Side-chain preferences of a minibinder against YedF

A helical tyrosine, next to a methionine, presents a broad aromatic face at one end of the chosen site on the sulfurtransferase-like selenium metabolism protein YedF from Heliobacteriaceae. At the other end lies a loop rich in charged residues. A 70-residue minibinder spanning this surface was edited stepwise, and each mutant was compared with its parent, the best design up to that point. All structures and binding changes came from computational prediction, and none was measured in the laboratory.

Target sequence: MSKETGAAAGTESPVMEEGLVGLSTTFAVQENALLLMTADRLGRGDDDLGRVLVKSFLYTLSQADMIPKTVIFLNSGVKLACEGSETLQSLLALQERGAEILSCGTCLDFFRLKDKLVAGKVSNMYAIVDMLNRSSHVVTL

Starting binder sequence: GYEEEIDRRIEEYASKMSPRDAREFRAFLAPFVELYKELWREGGLSEKEMRSMYENLMSEMEYFARKRAQ

Computed backbone of the complex, before any changes:
């Protein structure tokens, strides 16, 4: 008899999956995933529609089972993380679930928004490029 | 002011780097330095805003230097 007690594990190291019973279904952050958002609207074509779509996208993302580990804002995208944006509640929800939210410091300076940033924190270009290069899954919107 | 201070800080960092890293450091910073100097020269910025821009450039310098020291 064994070992048995451990045999149930006869499934040898099964796993990889977390090893903890019942907890694997709570994994909510994709560690190698990065979302890069370069504008305060989603897509090109009609700006009013794009603003509706970016709000819908971020809300839907904030409710998804898996979310990216990192969300980076560039150019006018930094506005989404600042005072007055309708996307702030969605971004704060992503932060609460473990996503890191970063905004380009030069972009915030250009738009005069550095003291208006609400969700996340300031990052810089070298760090942003470094993170892009190390991520294995990058989505750019 | 901040224009002269940034130039001095760039030289401080570059002097501690290899010739190759110093060249890359200056090339990396140049477009940001040019943009901020234009903004400082245009006027209309509060002291807080000017300091924020200076601190952002310092952050870029520090991050570059730290990564190249690895």
């Amino acid at each position: 008899m064994s070992k048995e007690t451990g045999a149930a594990a006869g499934t040898e190291s099964p796993v990889m999956e977390e090893g903890l019973v019942g907890l694997s279904t709570t994994f909510a952050v994709q560690e190698n995933a990065l979302l890069l958002m370069t504008a305060d609207r989603l897509g090109r074509g009609d700006d009013d529609l794009g603003r509706v779509l970016v709000k819908s996208f971020l809300y839907t993302l904030s409710q998804a089972d898996m979310i990216p580990k990192t969300v980076i804002f560039l150019n006018s995208g930094v506005k989404l993380a600042c005072e007055g944006s309708e996307t702030l509640q969605s971004l704060l929800a992503l932060q609460e679930r473990g996503a890191e939210i970063l905004s380009c410091g030069t972009c915030l300076d250009f738009f005069r928004l550095k003291d208006k940033l609400v969700a996340g924190k300031v990052s810089n270009m070298y760090a942003i490029v470094d993170m892009l290069n190390r991520s294995s899954h990058v989505v750019t919107l | 002011g901040y224009e002269e201070e940034i130039d001095r800080r760039i030289e401080e960092y570059a002097s501690k780097m290899s010739p190759r890293d110093a060249r890359e450091f200056r090339a990396f910073l140049a477009p940001f330095v040019e943009l901020y100097k234009e903004l400082w020269r245009e006027g209309g910025l509060s002291e807080k805003e000017m300091r924020s821009m200076y601190e952002n450039l310092m952050s870029e310098m520090e991050y570059f230097a730290r990564k190249r020291a690895q």

In the starting model, the binder's F28, Y63, F64, K67 and R68 surrounded the target's tyrosine, Y126. The binder's F32, Y36, M53 and N56 met the target helix bearing G105, T106 and D109, while its L45, E49 and S52 reached the loop residues R112 and K114. All edits below refer to the binder.

1. E60→G left predicted binding essentially unchanged. On the binder's third helix, E60 had packed against target N124 and M125 and hydrogen-bonded to the backbone of M125 and Y126. Glycine made no lasting contact, and the bond from binder S59 to target N124 also disappeared. The glutamate's bonds may have done little more than repay the cost of stripping water from its charge.

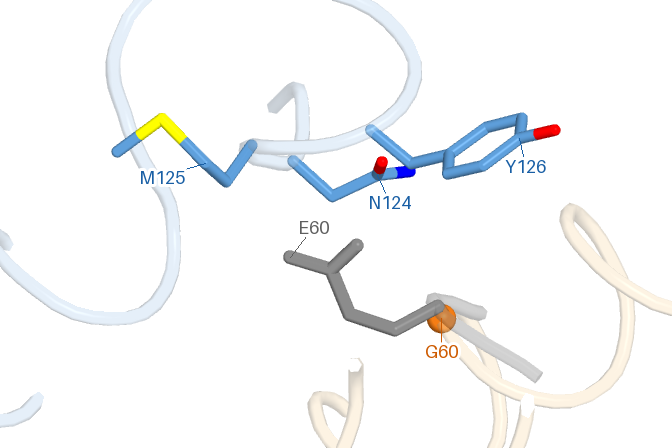
E60→G beside target N124, M125 and Y126, with the old side chain in gray, the new residue in orange and the target's residues in blue. The close-ups each come from a single predicted structure, whose polar contacts are dashed; the description keeps to bonds found in a majority of the models.

2. F32→N with L35→I, both on the second helix, was computed to be about neutral. F32 had packed on target T106 and M125, whereas asparagine lay against T106 and hydrogen-bonded to it. Isoleucine, like the leucine before it, only grazed the target. Although binder S59 and E60 also lost contacts, the pair was tolerated, suggesting that position 32 did not need an aromatic ring.

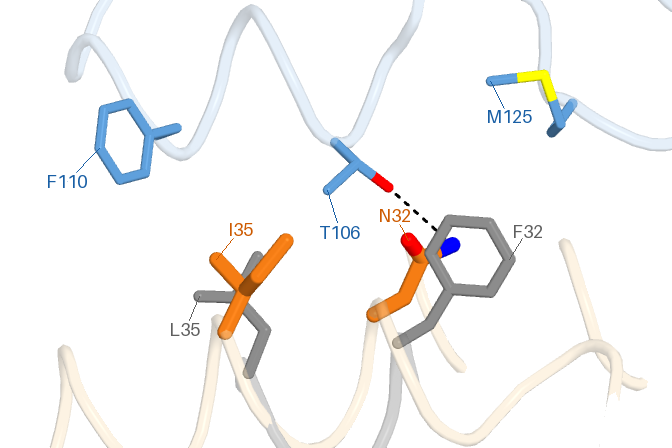
F32→N and L35→I near target T106, F110 and M125.

3. S52→N was predicted to improve binding, and this mutant became the parent. On the third helix, serine had hydrogen-bonded to target D109 and K114. Asparagine gave up those side-chain bonds, kept the backbone bond and packing with K114, and donated a hydrogen bond to target D115, against which binder K48 now also packed. The longer amide probably engaged a part of the loop beyond the serine's reach.

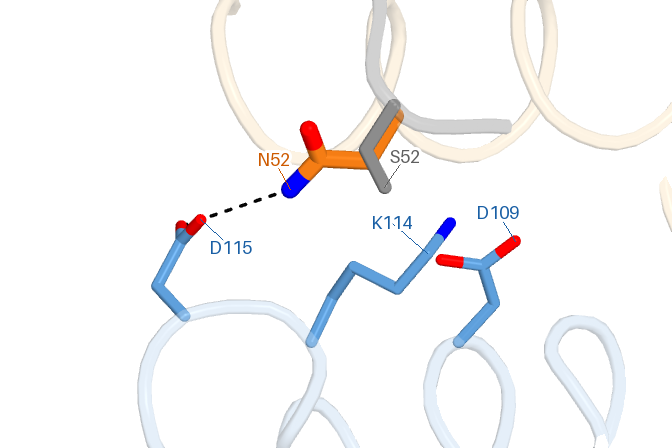
S52→N among target D109, K114 and D115.

4. N52→S with E60→D made no appreciable difference to predicted binding. Serine bonded to target D109 instead of D115, and the shorter aspartate merely brushed T106 and N124. Binder N56 switched its hydrogen bond from target T106 to K114, and binder K67 lost its salt bridge to D130. Since asparagine had been favored at 52, shortening residue 60 may have offset its removal. The parent was retained.

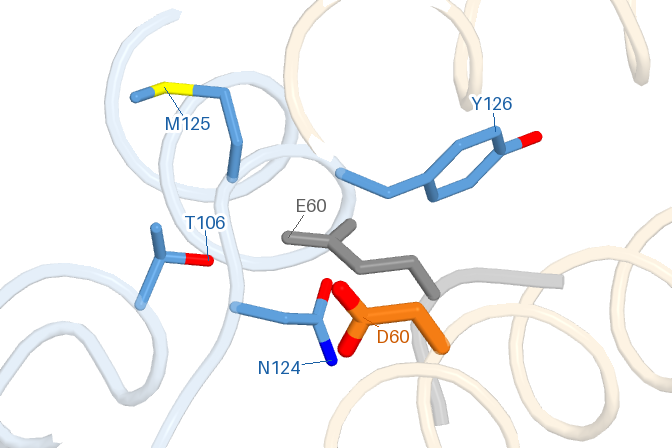
E60→D with target T106, N124, M125 and Y126.

5. N52→S with N56→D gave a far poorer predicted binder. Serine again exchanged target D115 for D109 and K114. In the middle of the third helix, D56 still packed on target G105, but it replaced the hydrogen bond to T106 with a salt bridge to K114 and brought its negative charge close to D109. That repulsion plausibly added to the cost of losing N52, though the edits were not separated.

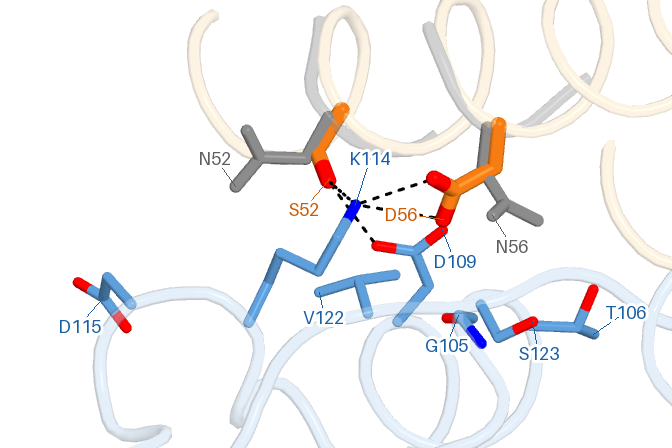
N56→D and N52→S near target G105, T106, D109, K114 and D115.

6. E60→N with R66→E was computed to be favorable, and both edits were carried forward. N60 gave up the glutamate's backbone bonds and only skimmed target T106 and N124, while residue 66 had no stable target contact in either form. Binder S59 lost its bond to N124, and binder K67 moved away from both an attraction to target D130 and a repulsion from R134. These contacts did not explain the gain, which could not be assigned to either edit.

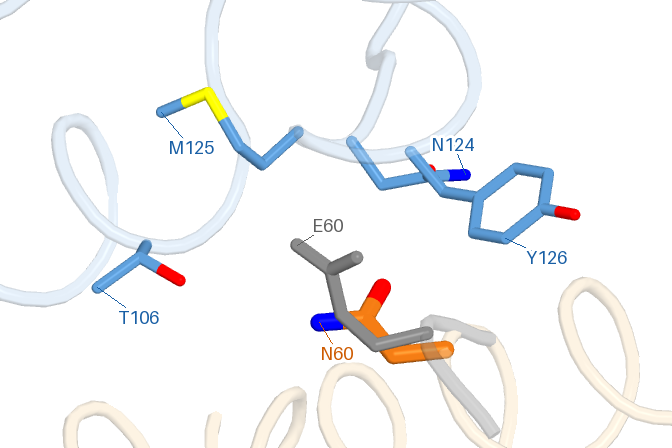
E60→N next to target T106, N124, M125 and Y126.

7. N52→S with K67→R was predicted to impair binding severely. Near the end of the third helix, arginine packed on target Y126 much as lysine had. Serine lost the bond to target D115 and the packing on K114, and instead hydrogen-bonded to D109 and K114. The visible change thus pointed to position 52, although a cost from the bulkier arginine could not be excluded.

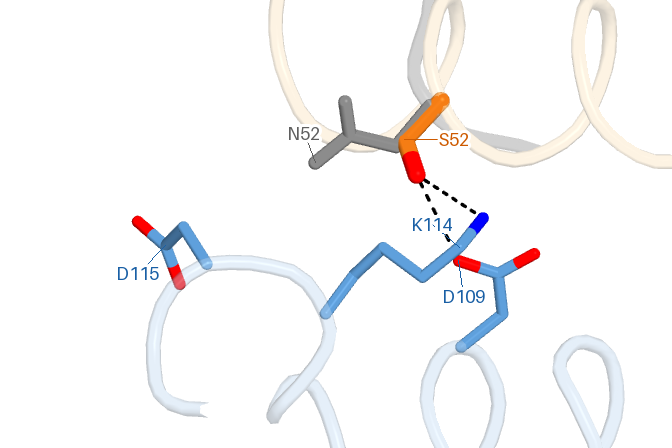
N52→S with target D109, K114 and D115.

8. L45→Q with Y63→K was computed to be strongly unfavorable. In the parent, the loop residue L45 had rested on target R112, and Y63 had packed on N124, Y126 and A127. The mutant could not be placed reliably, so its contacts were unknown. Making the leucine polar and replacing the ring with a flexible cation may have removed nonpolar packing at both ends of the interface.

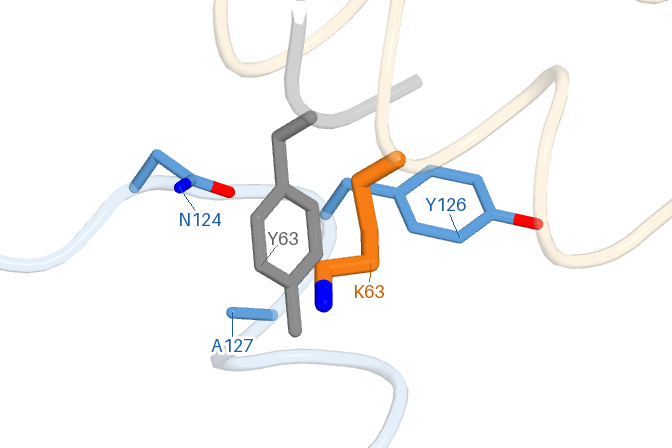
Y63→K beside target N124, Y126 and A127.

9. E49→Y with Y63→W also produced a much poorer predicted binder, with no trustworthy bound arrangement. E49, early in the third helix, had packed against target R112 and formed a salt bridge that neutral tyrosine could not reproduce. Tryptophan may also have been too large for the place Y63 occupied against target Y126 and A127. Either edit could have been responsible.

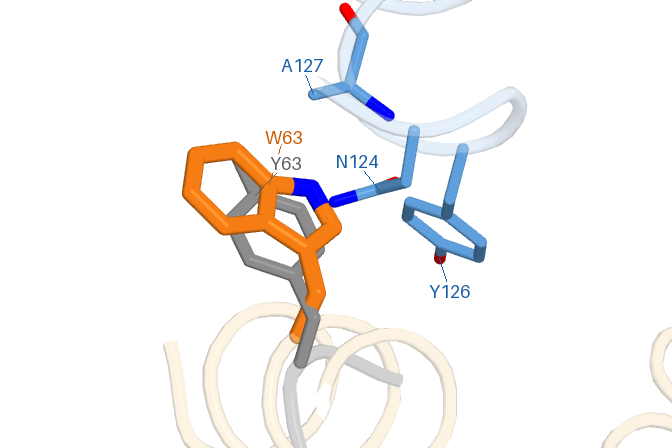
Y63→W with target N124, Y126 and A127.

10. K48→R with R68→I sharply impaired predicted binding and left the binder's placement uncertain. At opposite ends of the third helix, K48 had formed a salt bridge with target D115 and R68 had hydrogen-bonded to Y126. An isoleucine side chain cannot make that bond. Arginine preserved the charge at 48 but changed its shape and reach, so it too may have contributed.

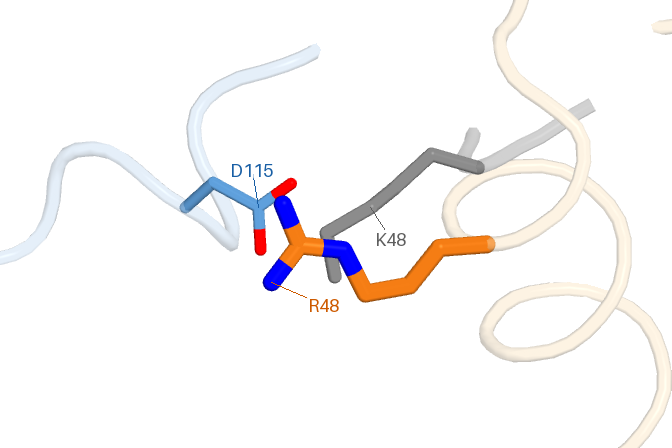
K48→R near target D115.

11. F32→D with S59→N yielded a better predicted binder, which became the parent. Aspartate lost the ring's packing on target M125 but packed on T106 and hydrogen-bonded to it, a natural pairing of carboxylate and hydroxyl. Residue 59 had no persistent contact before or after. Elsewhere, the bonds from binder G44 to target R112 and from binder N56 to T106 were lost. D32 offered the more visible explanation, but it was not tested alone, and a similar bond from N32 had brought no gain in mutant 2.

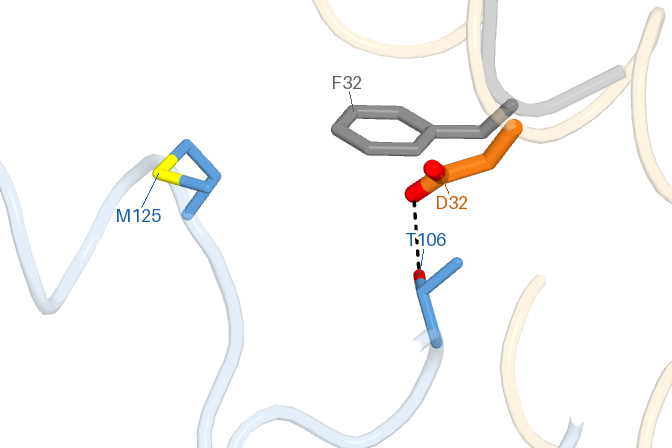
F32→D beside target T106 and M125.

12. L35→K was computed to be unfavorable. Both side chains packed on target F110 from the second helix, so the contacts alone did not account for the decline. Leucine's branched hydrocarbon probably suited the phenyl ring better than a flexible chain ending in a charge, consistent with the earlier tolerance of isoleucine.

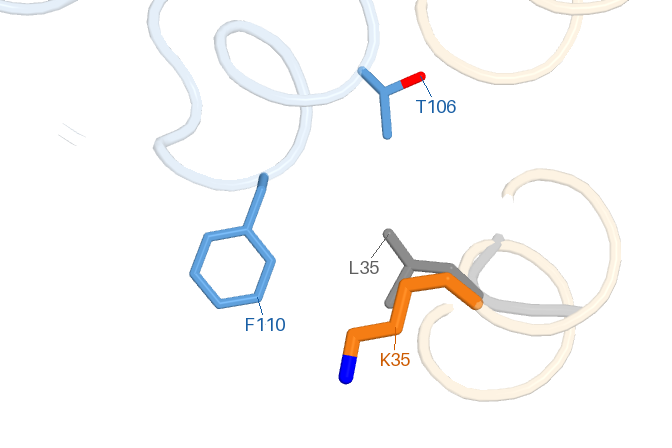
L35→K with target T106 and F110.

13. For K48→H with N60→L, predicted binding was greatly impaired, and no dependable complex emerged. K48 had paired with target D115, and N60 had packed on N124. Shorter and mostly uncharged, histidine was unlikely to maintain the salt bridge, while leucine introduced nonpolar bulk beside a polar amide. Their individual costs remained unresolved.

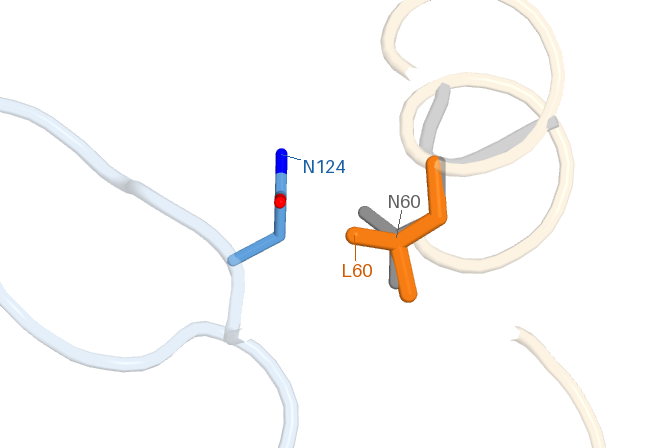
N60→L near target N124, with the mutant laid onto the parent's pose.

14. F64→W with K67→N was a poorer predicted binder than its parent. Both third-helix positions still packed on target Y126, but binder R68 lost its hydrogen bond to that tyrosine, while binder G44 regained its backbone bond to R112. A larger ring and a shorter neighbor may have disturbed the fit around Y126.

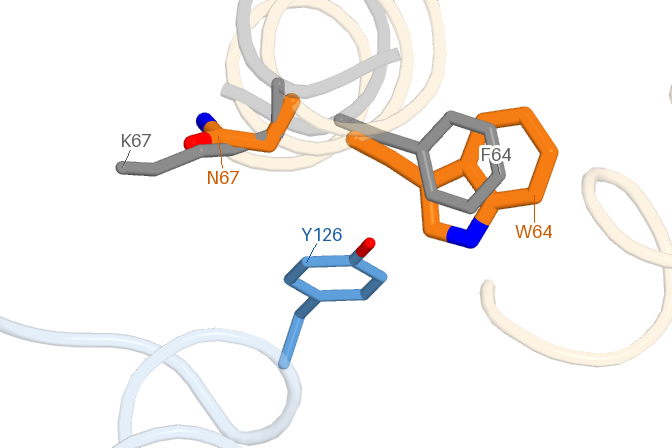
F64→W and K67→N around target Y126.

15. N52→S with N56→S was computed to be highly unfavorable. S52 bonded to target D109 in place of D115 and no longer packed on K114. S56 kept a hydrogen bond to K114 and added one to D109, but lost the packing on G105. New hydrogen bonds apparently did not compensate for the reach and close fit of the asparagines.

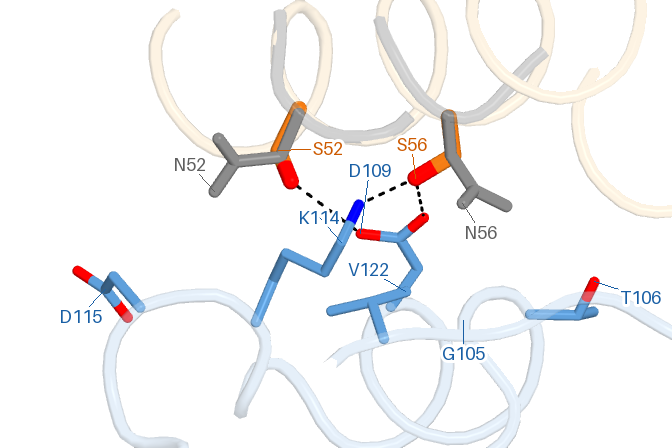
N56→S and N52→S near target G105, D109, K114 and D115.

16. E49→L with Y63→F was predicted to impair binding substantially. Leucine still packed on target R112 but could not form the salt bridge. Phenylalanine kept the packing on target Y126 and A127 and also touched N124. With the ring's contacts preserved, the missing charge at 49 seemed the likelier cause, although the loss of the tyrosine hydroxyl may also have mattered.

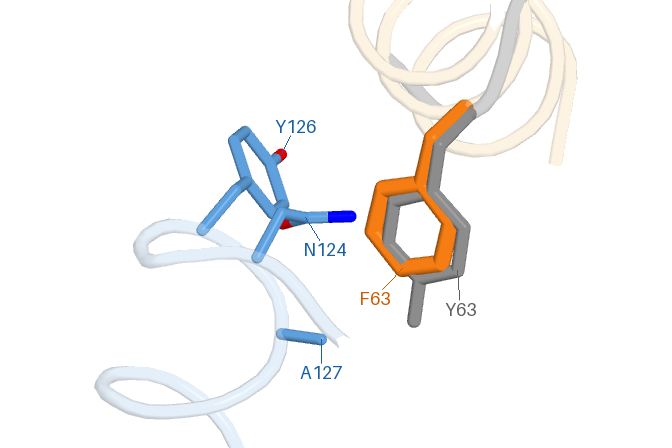
Y63→F with target N124, Y126 and A127.

The best design overall was mutant 11, which carried F32→D, S52→N, S59→N, E60→N and R66→E. It was a far better predicted binder than the starting design, and its interface was modelled with confidence.

Final binder sequence: GYEEEIDRRIEEYASKMSPRDAREFRAFLAPDVELYKELWREGGLSEKEMRNMYENLMNNMEYFAEKRAQ

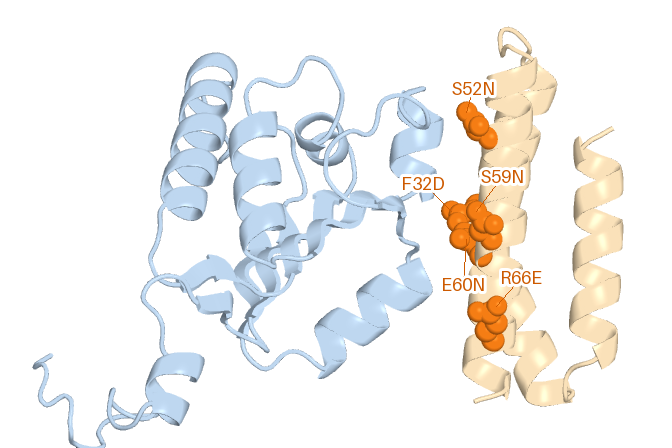
The final complex, with the target in pale blue, the binder in pale orange and the side chains that differ from the start as orange spheres.

The predictions favored a binder that held both ends of the site. Around target Y126, they favored aromatic packing from F28, Y63 and F64, supported by the long side chains of K67 and R68. At the charged loop, they favored L45 and an acidic E49 against target R112, and K48 and N52 against D115. Between these ends, the preferred design placed Y36 and M53 on target D109, a neutral amide at 56 over G105, an aliphatic residue at 35 on F110, and a small hydrogen-bond acceptor at 32 beside T106. A small polar residue sufficed at 60.

Only the preferences for asparagine over serine at 52 and leucine over lysine at 35 rested on single edits. The rest came from paired edits or from contacts that were never varied. With that limit, the predictions argued against shortening residue 52, placing a charge at 35 or an acid at 56, removing the charges at 48 and 49, and reshaping the side chains around target Y126.